# Substitutions in a helical minibinder against a flavin reductase family protein

Target, a flavin reductase family protein from an Actinomycetota bacterium: MFATGVTVITTLAGDQAHGMTANAFMSVSLRPPLILISVDRRARMNALLREGARYGVSVLEASQARLSDRFAGRETADAPEPEFEIVHDTPLVGGALAHLVARVVRCYWGGDHSLFLGQVEYVRYGEGAPLLFHGGRYEQIGQGGSDATSD

Starting binder, 94 residues: GELTLEERLEDLFERFFDRFEEYAEENPEEDPSEIAEAFAAEFAEHLPPGNQRRWLRAARRIARRSRGHGSLSEVLMRLAKALARVLRESEESQ

Structure prediction before any mutation:
């Protein structure tokens, strides 16, 4: 079982930001810069990500587990309110370890998920540790992830 | 003119994912690890001979790592990455 990074996929639905938690995206090419993301076919995001649509990928930072739960639909009473930064008319989750903006090139069948090939138009990296998901739990690199009051 | 690398990747992905969907519809009970190996072997015949060995080696590695716990979408994403890498390495070797 691999430890995976946690992301929030975001786009505009009308003039409101919509987001969902996803595991990692996959970079499939650097030149041209292409990524794949996987979205459950039941998720609202499927209807929003038509060809040509822009979306954000926010790679969550180690302290953002509760925000991940909020975007996964596992609401808690003390989940933080998301702050969005708009880049290329696309919402990105504030405080994340990394940000990408991509444009949908194609959507492919992936069983009970849709796979979206996206062309990356913006990348920003920060410093910090990624939020990791392993064995059904959030973990942090090198910190022994049992110390947090994770939700 | 000659297709760019981007255009060749997009064309290759279109064929790969279309053929994979056909394979999966014909084999609905196979788990993702078995699909990674079996479909990859079938798809190799649609690649130039110089690419087939590298592709099959990568696909077998993905199958081994996915045994018992890979989802279909995760396997597909890993196979697509491997295919893109094989194409890029072939371009660099010319």
């Amino acid at each position: 079982m691999f430890a995976t990074g946690v992301t929030v996929i975001t786009t505009l639905a009308g003039d409101q930001a919509h987001g969902m938690t996803a595991n990692a995206f996959m970079s499939v090419s650097l030149r041209p810069p292409l990524i794949l993301i996987s979205v459950d076919r039941r998720a609202r995001m499927n209807a929003l990500l038509r060809e040509g649509a822009r979306y954000g990928v926010s790679v969550l930072e180690a302290s953002q587990a509760r925000l991940s739960d909020r975007f996964a639909g596992r609401e808690t009473a003390d989940a933080p309110e998301p702050e969005f930064e708009i880049v290329h008319d696309t919402p990105l989750v504030g405080g994340a370890l990394a940000h990408l903006v991509a444009r949908v090139v194609r959507c492919y069948w992936g069983g009970d998920h849709s796979l979206f090939l996206g062309q990356v138009e913006y990348v920003r990296y920060g410093e910090g540790a990624p939020l990791l998901f392993h064995g059904g739990r959030y973990e942090q690199i090198g910190q022994g992830g049992s110390d947090a009051t994770s939700d | 003119g000659e297709l760019t690398l981007e255009e060749r990747l997009e064309d290759l992905f279109e064929r790969f994912f279309d053929r994979f969907e056909e394979y999966a519809e014909e084999n609905p009970e196979e788990d993702p690890s078995e699909i990674a190996e079996a479909f990859a072997a079938e798809f190799a015949e649609h690649l130039p001979p110089g690419n087939q060995r590298r592709w099959l080696r990568a696909a077998r590695r993905i199958a081994r790592r996915s045994r018992g716990h890979g989802s279909l979408s995760e396997v597909l994403m890993r196979l697509a990455k491997a295919l893109a890498r094989v194409l890029r390495e072939s371009e660099e070797s010319q």

The target site is mostly β-strand. It presents hydrophobic side chains (Met26, Val28, Leu34, Leu36, Leu115, Leu117), the aromatic Tyr108, Trp109 and His113, and a charged Arg106. The binder meets it with helices 1 and 4.

Every structure and binding effect here, however plausible, is a prediction and not a measurement. Each mutant carries substitutions in the binder and is compared with the incumbent, the best design so far, initially the starting sequence.

## Leu5 to Trp, Met77 to Phe

This mutant is predicted to impair binding. Trp5, in helix 1, reaches the target's Pro32. In helix 4, Phe77 keeps methionine's contacts with target Met26, Leu36 and Ile37 and adds Phe25 and Ser38, but loses Leu115. Binder Ser73 switches its hydrogen bond from target Ser38 to His113. A rigid ring may fit here less well than flexible methionine, though Trp5 could also be responsible.

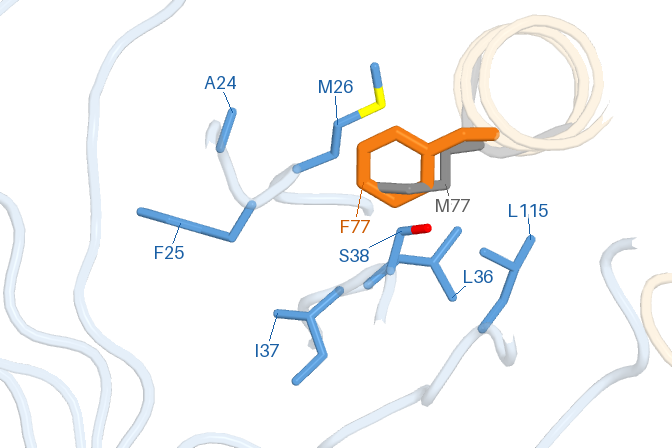
Met77 to Phe near target Met26, Leu36 and Leu115, with the old side chain gray, the new one orange and target residues blue. In every panel, a dashed line is a polar contact in that particular model; the text counts only contacts that most of the models share.

## Phe17 to Val, Arg78 to Phe, Lys81 to Leu

The combination is predicted to be very harmful, and no reliable complex emerges. In the incumbent, Phe17 of helix 1 lies against target Tyr108 and Leu115, while Arg78 and Lys81 of helix 4 rest on target Met26. Valine is probably too short to replace the ring, and removing two positive charges may add to the cost.

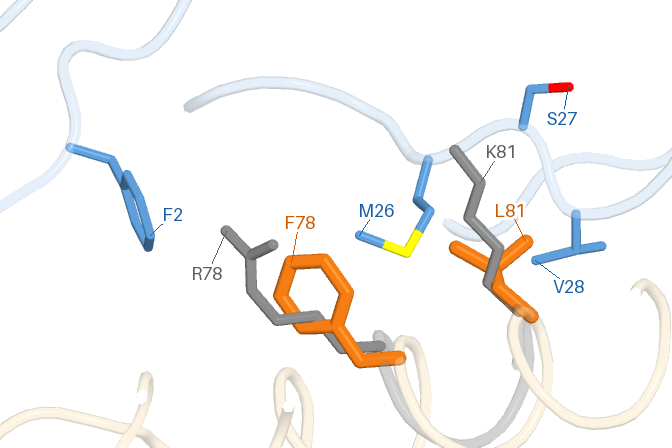
Lys81 to Leu and Arg78 to Phe, overlaid on the incumbent's pose beside target Phe2, Met26 and Val28.

## Glu21 to Trp, Ala24 to Tyr, Leu72 to Asn

This mutant scores below the incumbent. All three original residues touch the target's Trp109. Trp21 spreads over target Trp109, Gly110 and Gly111 and hydrogen-bonds to the Trp109 backbone, but Tyr24 and Asn72 make no lasting contact. The binder shifts, and its Phe20 also leaves Trp109. One enlarged contact apparently cannot replace the group around that indole.

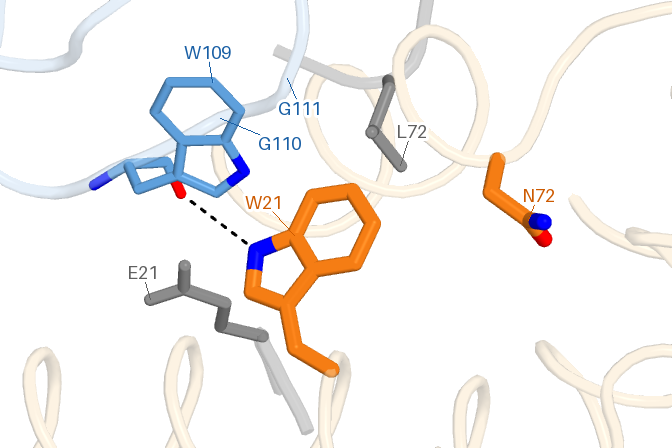
Glu21 to Trp and Leu72 to Asn, with target Trp109, Gly110 and Gly111.

## Glu10 to Tyr, Lys81 to Glu, Ala84 to His

These substitutions are predicted to impair binding severely. The mutant's placement is uncertain, so explanations rest on the incumbent, where Glu10 grazes target Val105 and Tyr108, and Ala84 grazes target Val28. Rings may crowd those spots, while Glu81 shortens and reverses the charge of a side chain lying across target Met26 and Val28.

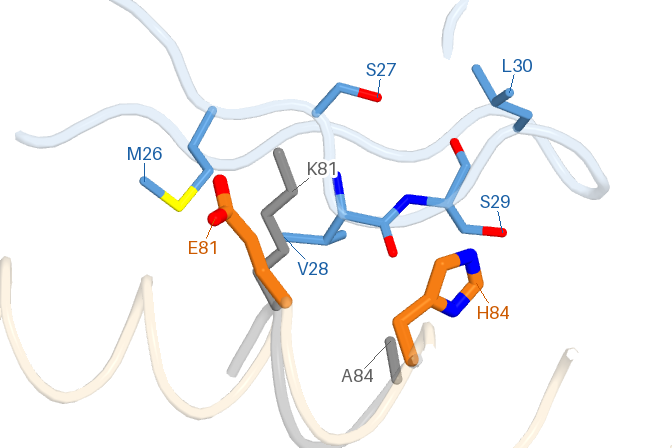
Lys81 to Glu and Ala84 to His, superimposed on the incumbent's pose along target Met26 to Leu30.

## Leu9 to Trp, His69 to Lys, Arg78 to Asp

The mutant scores far below the incumbent. Despite its size, Trp9 in helix 1 only brushes target Val28. Lys69, in a loop, gives up histidine's faint contact with target Met1, and Asp78 leaves target Met26. Elsewhere, binder Phe20 loses target Trp109 and binder Ser73 its hydrogen bond to target Ser38, suggesting a disturbance beyond the substituted positions.

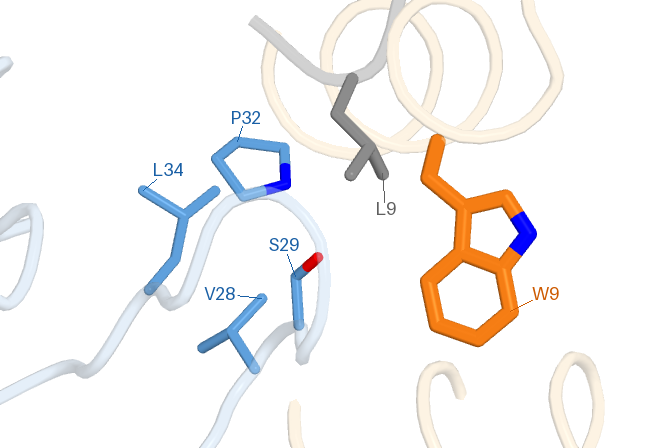
Leu9 to Trp, with target Val28, Ser29, Pro32 and Leu34.

## Phe17 to Tyr, Leu76 to Phe, Met77 to Arg

This set is predicted to be strongly deleterious and yields no trustworthy pose. All three original side chains meet at the target's Leu115. Arginine would bring a charge into a hydrophobic patch, tyrosine adds a hydroxyl and phenylalanine adds bulk; any of these could spoil the fit.

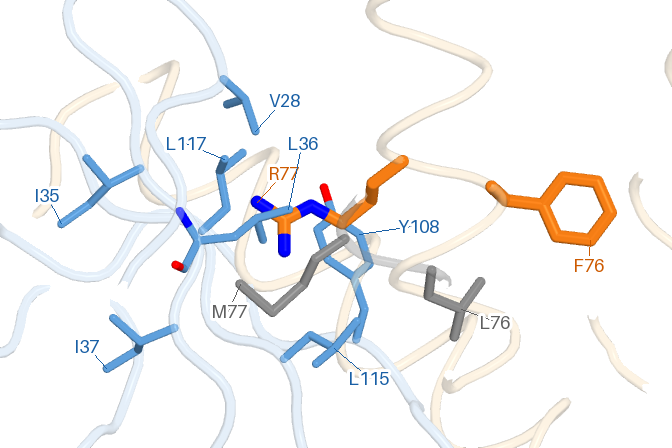
Met77 to Arg and Leu76 to Phe, laid onto the incumbent's pose near target Leu36, Ile37 and Leu115.

## Phe13 to Leu, Pro32 to Glu, Ser73 to Pro

This mutant is predicted to improve binding and becomes the incumbent. Leu13, in helix 1, keeps target Leu117 but releases Val28. Pro73 stays against target His113 and gives up serine's hydrogen bond to Ser38. Binder position 32, in helix 2, has no steady target contact either way. Binder Lys81 gains a hydrogen bond to the target's Ser27 backbone, while binder Leu72 leaves target Trp109. Proline may steady the start of helix 4, but no single substitution can be credited.

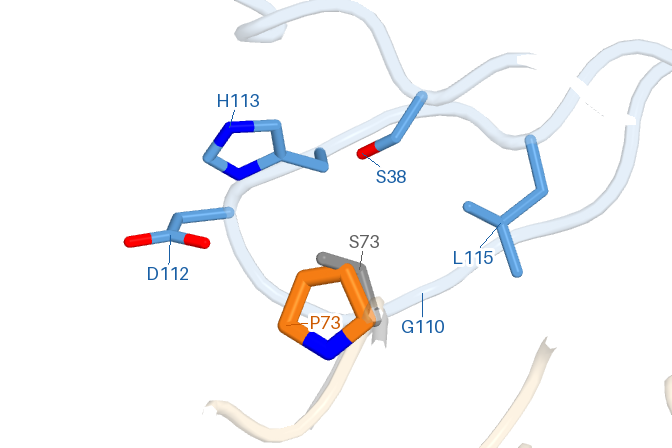
Ser73 to Pro, with target Ser38, His113 and Leu115.

## Glu14 to Trp, Phe20 to Trp, Pro73 to Lys

Together these are predicted to be very harmful. Trp14 still touches the target's Arg106 but cannot form glutamate's salt bridge, a likely cost. Trp20 merely retains the contact with target Trp109. Lys73 reaches target Ser38 as well as His113, while binder Met77 loses Ser38.

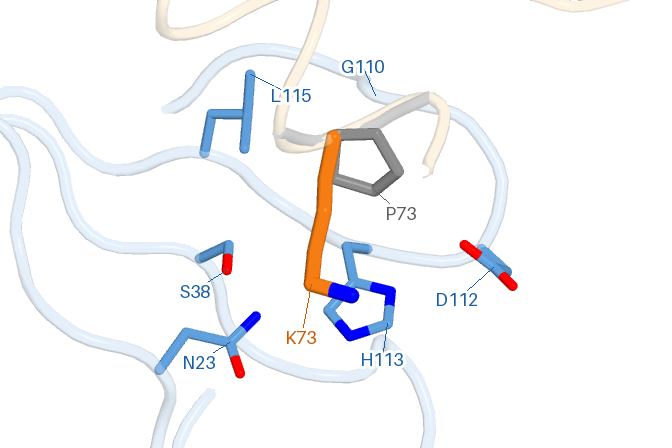
Pro73 to Lys, with target Asn23, Ser38, Asp112 and His113.

## Glu21 to Gln, Arg65 to His, Leu76 to Tyr

The mutant falls far below the incumbent and has no dependable docked position. Glu21 originally touches target Trp109, and Arg65, in helix 3, only skims target Phe2. Tyrosine at 76 is the likeliest culprit, since it puts a larger, partly polar ring where leucine meets target Leu115.

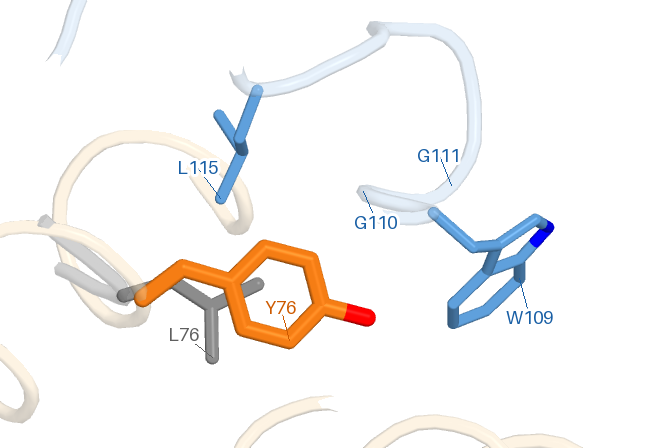
Leu76 to Tyr, with target Trp109, Gly110 and Leu115.

## Glu10 to Asp, Leu13 to Met, Arg19 to Tyr

This trio is predicted to be deleterious. Asp10 trades packing on target Val105 for a salt bridge with Arg106. Met13 loses leucine's contact with target Leu117 and only grazes Val28 and Tyr108, while position 19 stays off the interface. The lost hydrophobic packing may outweigh the new charge pair.

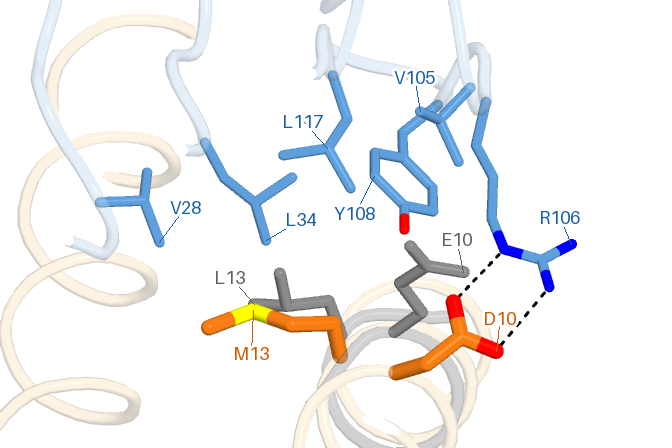
Glu10 to Asp and Leu13 to Met, with target Val105, Arg106, Tyr108 and Leu117.

## Phe17 to Leu, His69 to Asp

The pair is predicted to impair binding greatly. Leu17 keeps target Tyr108 but no longer reaches Leu115, and binder Leu13 loses target Leu117. Asp69 abandons histidine's contacts with target Met1 and Phe2. New contacts elsewhere, including a hydrogen bond from binder Arg88 to the target's Arg31 backbone, do not compensate. Hydrophobicity alone seems insufficient at 17.

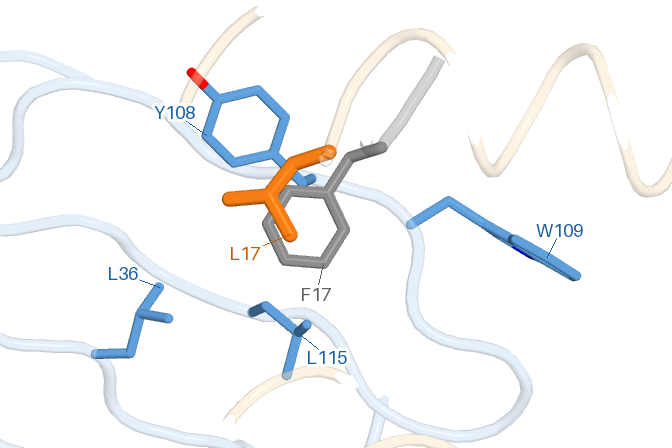
Phe17 to Leu, with target Leu36, Tyr108 and Leu115.

## Glu14 to Gln, Glu21 to Tyr, Leu76 to His

This mutant scores far below the incumbent, with its position on the target unresolved. Gln14 lacks the charge that pairs with target Arg106, Tyr21 adds bulk beside target Trp109, and His76 brings a polar ring to target Leu115. Their effects cannot be separated.

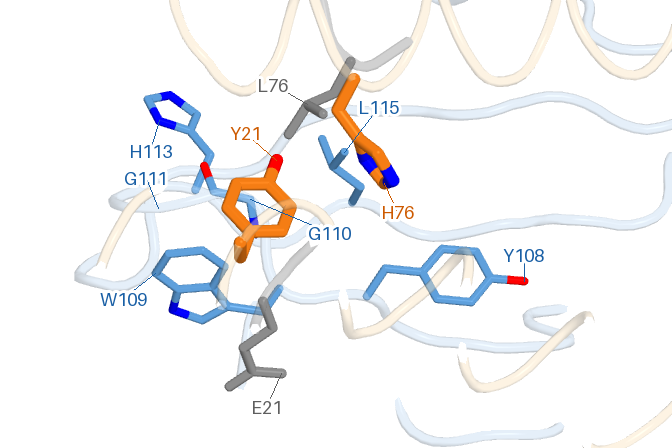
Glu21 to Tyr and Leu76 to His, overlaid on the incumbent's pose near target Trp109 and Leu115.

## Phe17 to His, Lys81 to Leu

A large deleterious effect is predicted, and the binder finds no convincing placement. Histidine is smaller and more polar than the ring it replaces against target Tyr108 and Leu115. Leucine might mimic lysine's packing on target Met26 and Val28, but its side chain cannot hydrogen-bond to the Ser27 backbone.

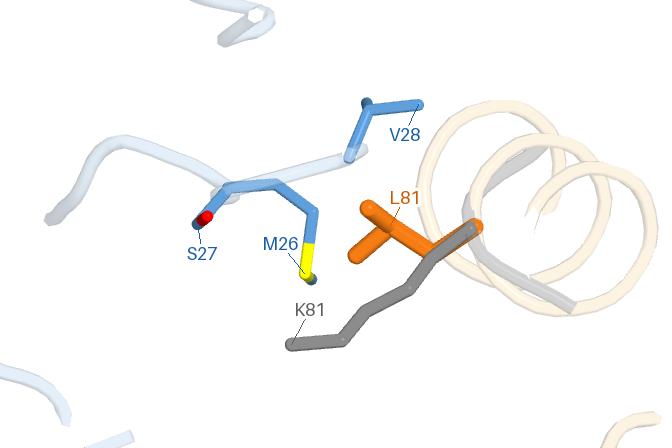
Lys81 to Leu, superimposed on the incumbent's pose beside target Met26, Ser27 and Val28.

## Ala24 to Tyr, Ser66 to Trp

These substitutions are predicted to be neutral and are not kept. Tyr24 touches target Trp109, as alanine does, and Trp66 reaches from helix 3 to target Phe2. Peripheral bulk appears tolerated but unrewarded here, which hints that Tyr24 alone does not explain the earlier loss alongside Trp21 and Asn72.

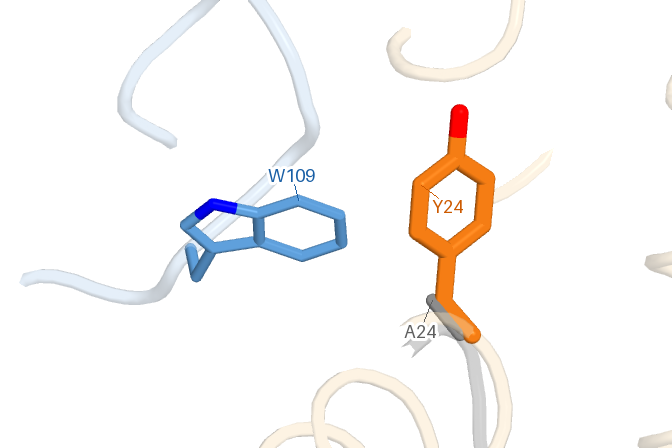
Ala24 to Tyr, with target Trp109.

## Leu13 to Val, Phe17 to Met, Ala80 to Ser

The mutant is predicted to be severely harmful, leaving no credible binding pose. Valine shortens the side chain facing target Leu117, methionine removes the ring facing Tyr108 and Leu115, and serine puts a hydroxyl on helix 4 near Val28 and Leu36. Each plausibly erodes the hydrophobic center.

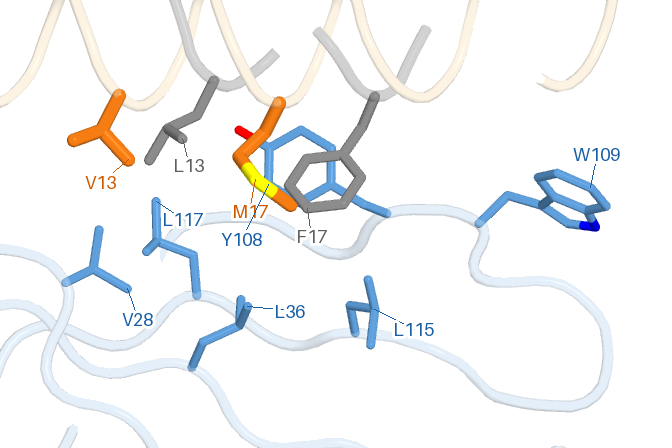
Phe17 to Met and Leu13 to Val, with target Tyr108, Leu115 and Leu117.

## Glu6 to Arg, Glu14 to Asp

This mutant scores above the incumbent and replaces it. Asp14 keeps the salt bridge with target Arg106, packs against it and adds a hydrogen bond to Tyr108. Binder Glu10 now pairs with target Arg106 too. Arg6, early in helix 1, stays on target Pro32 but loses glutamate's hydrogen bond to Gln119. The shorter acid seems well placed, though Arg6 may share the credit.

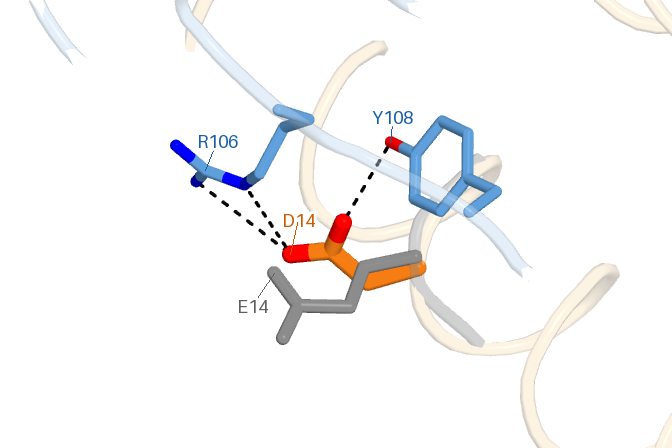
Glu14 to Asp, with target Arg106 and Tyr108.

## Glu2 to Arg, Asp18 to Glu, Ala58 to Pro

These are predicted to be harmless but no help, so the incumbent stays. The positions, in the N-terminal loop, helix 1 and helix 3 respectively, make no steady target contact before or after. Binder Arg6 gains a hydrogen bond to target Gln119 without evident benefit.

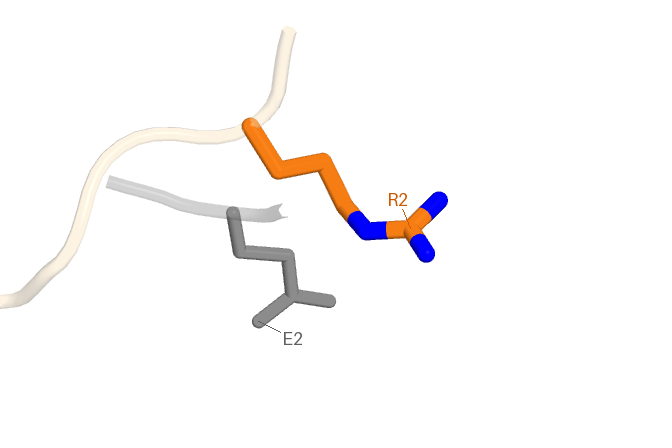
Glu2 to Arg, with no target residue near enough to draw.

## Glu45 to Ala, Leu79 to Met

The mutant scores about level with the incumbent and is not adopted. Neither position 45 in helix 2 nor 79 in helix 4 engages the target with either side chain, which probably explains the indifference.

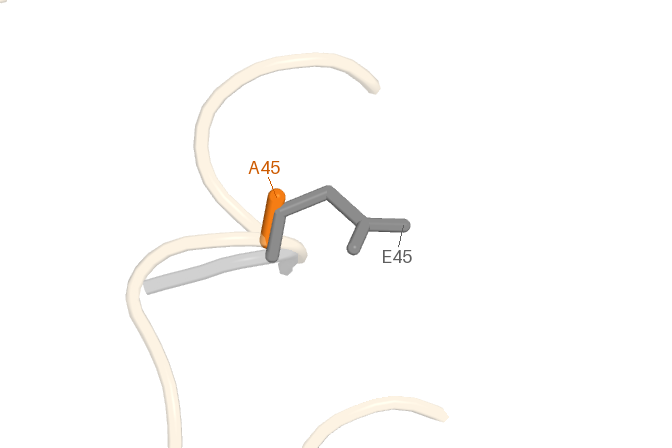
Glu45 to Ala, with no target residue close enough to show.

## The final design

The best design carries Glu6 to Arg, Phe13 to Leu, Glu14 to Asp, Pro32 to Glu and Ser73 to Pro. It scores far above the start, with a confidently modelled interface.

Final sequence: GELTLRERLEDLLDRFFDRFEEYAEENPEEDESEIAEAFAAEFAEHLPPGNQRRWLRAARRIARRSRGHGSLPEVLMRLAKALARVLRESEESQ

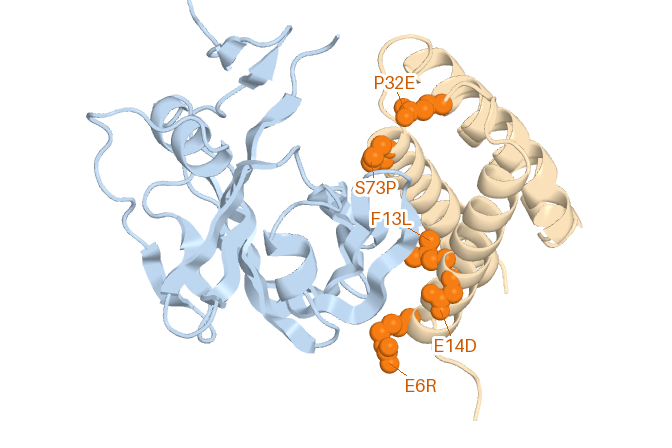
The final complex, with the target pale blue, the binder pale orange and side chains differing from the start as orange spheres.

## What the target wants

The predictions favor a closely fitted hydrophobic center: binder Phe17, Leu76 and Met77 converging on target Leu115, with Leu13 on target Leu117. Every mutant replacing Phe17, Leu76 or Met77 scores lower, though always with other substitutions present.

Around that center, they favor acids at binder 10 and 14 facing target Arg106, with Asp14 also bonding to target Tyr108, and Lys81 lying over target Met26 to reach the Ser27 backbone. Binder Phe20, Glu21 and Ala24 cover target Trp109, while Pro73 sits against target His113.

The predictions discourage smaller or more polar residues at 17, rings at 76, charge or rigid bulk at 77, and losing the acid at 14 or the lysine at 81. Extra aromatic bulk at the rim brings no evident gain, and mutants altered only away from the interface score about the same.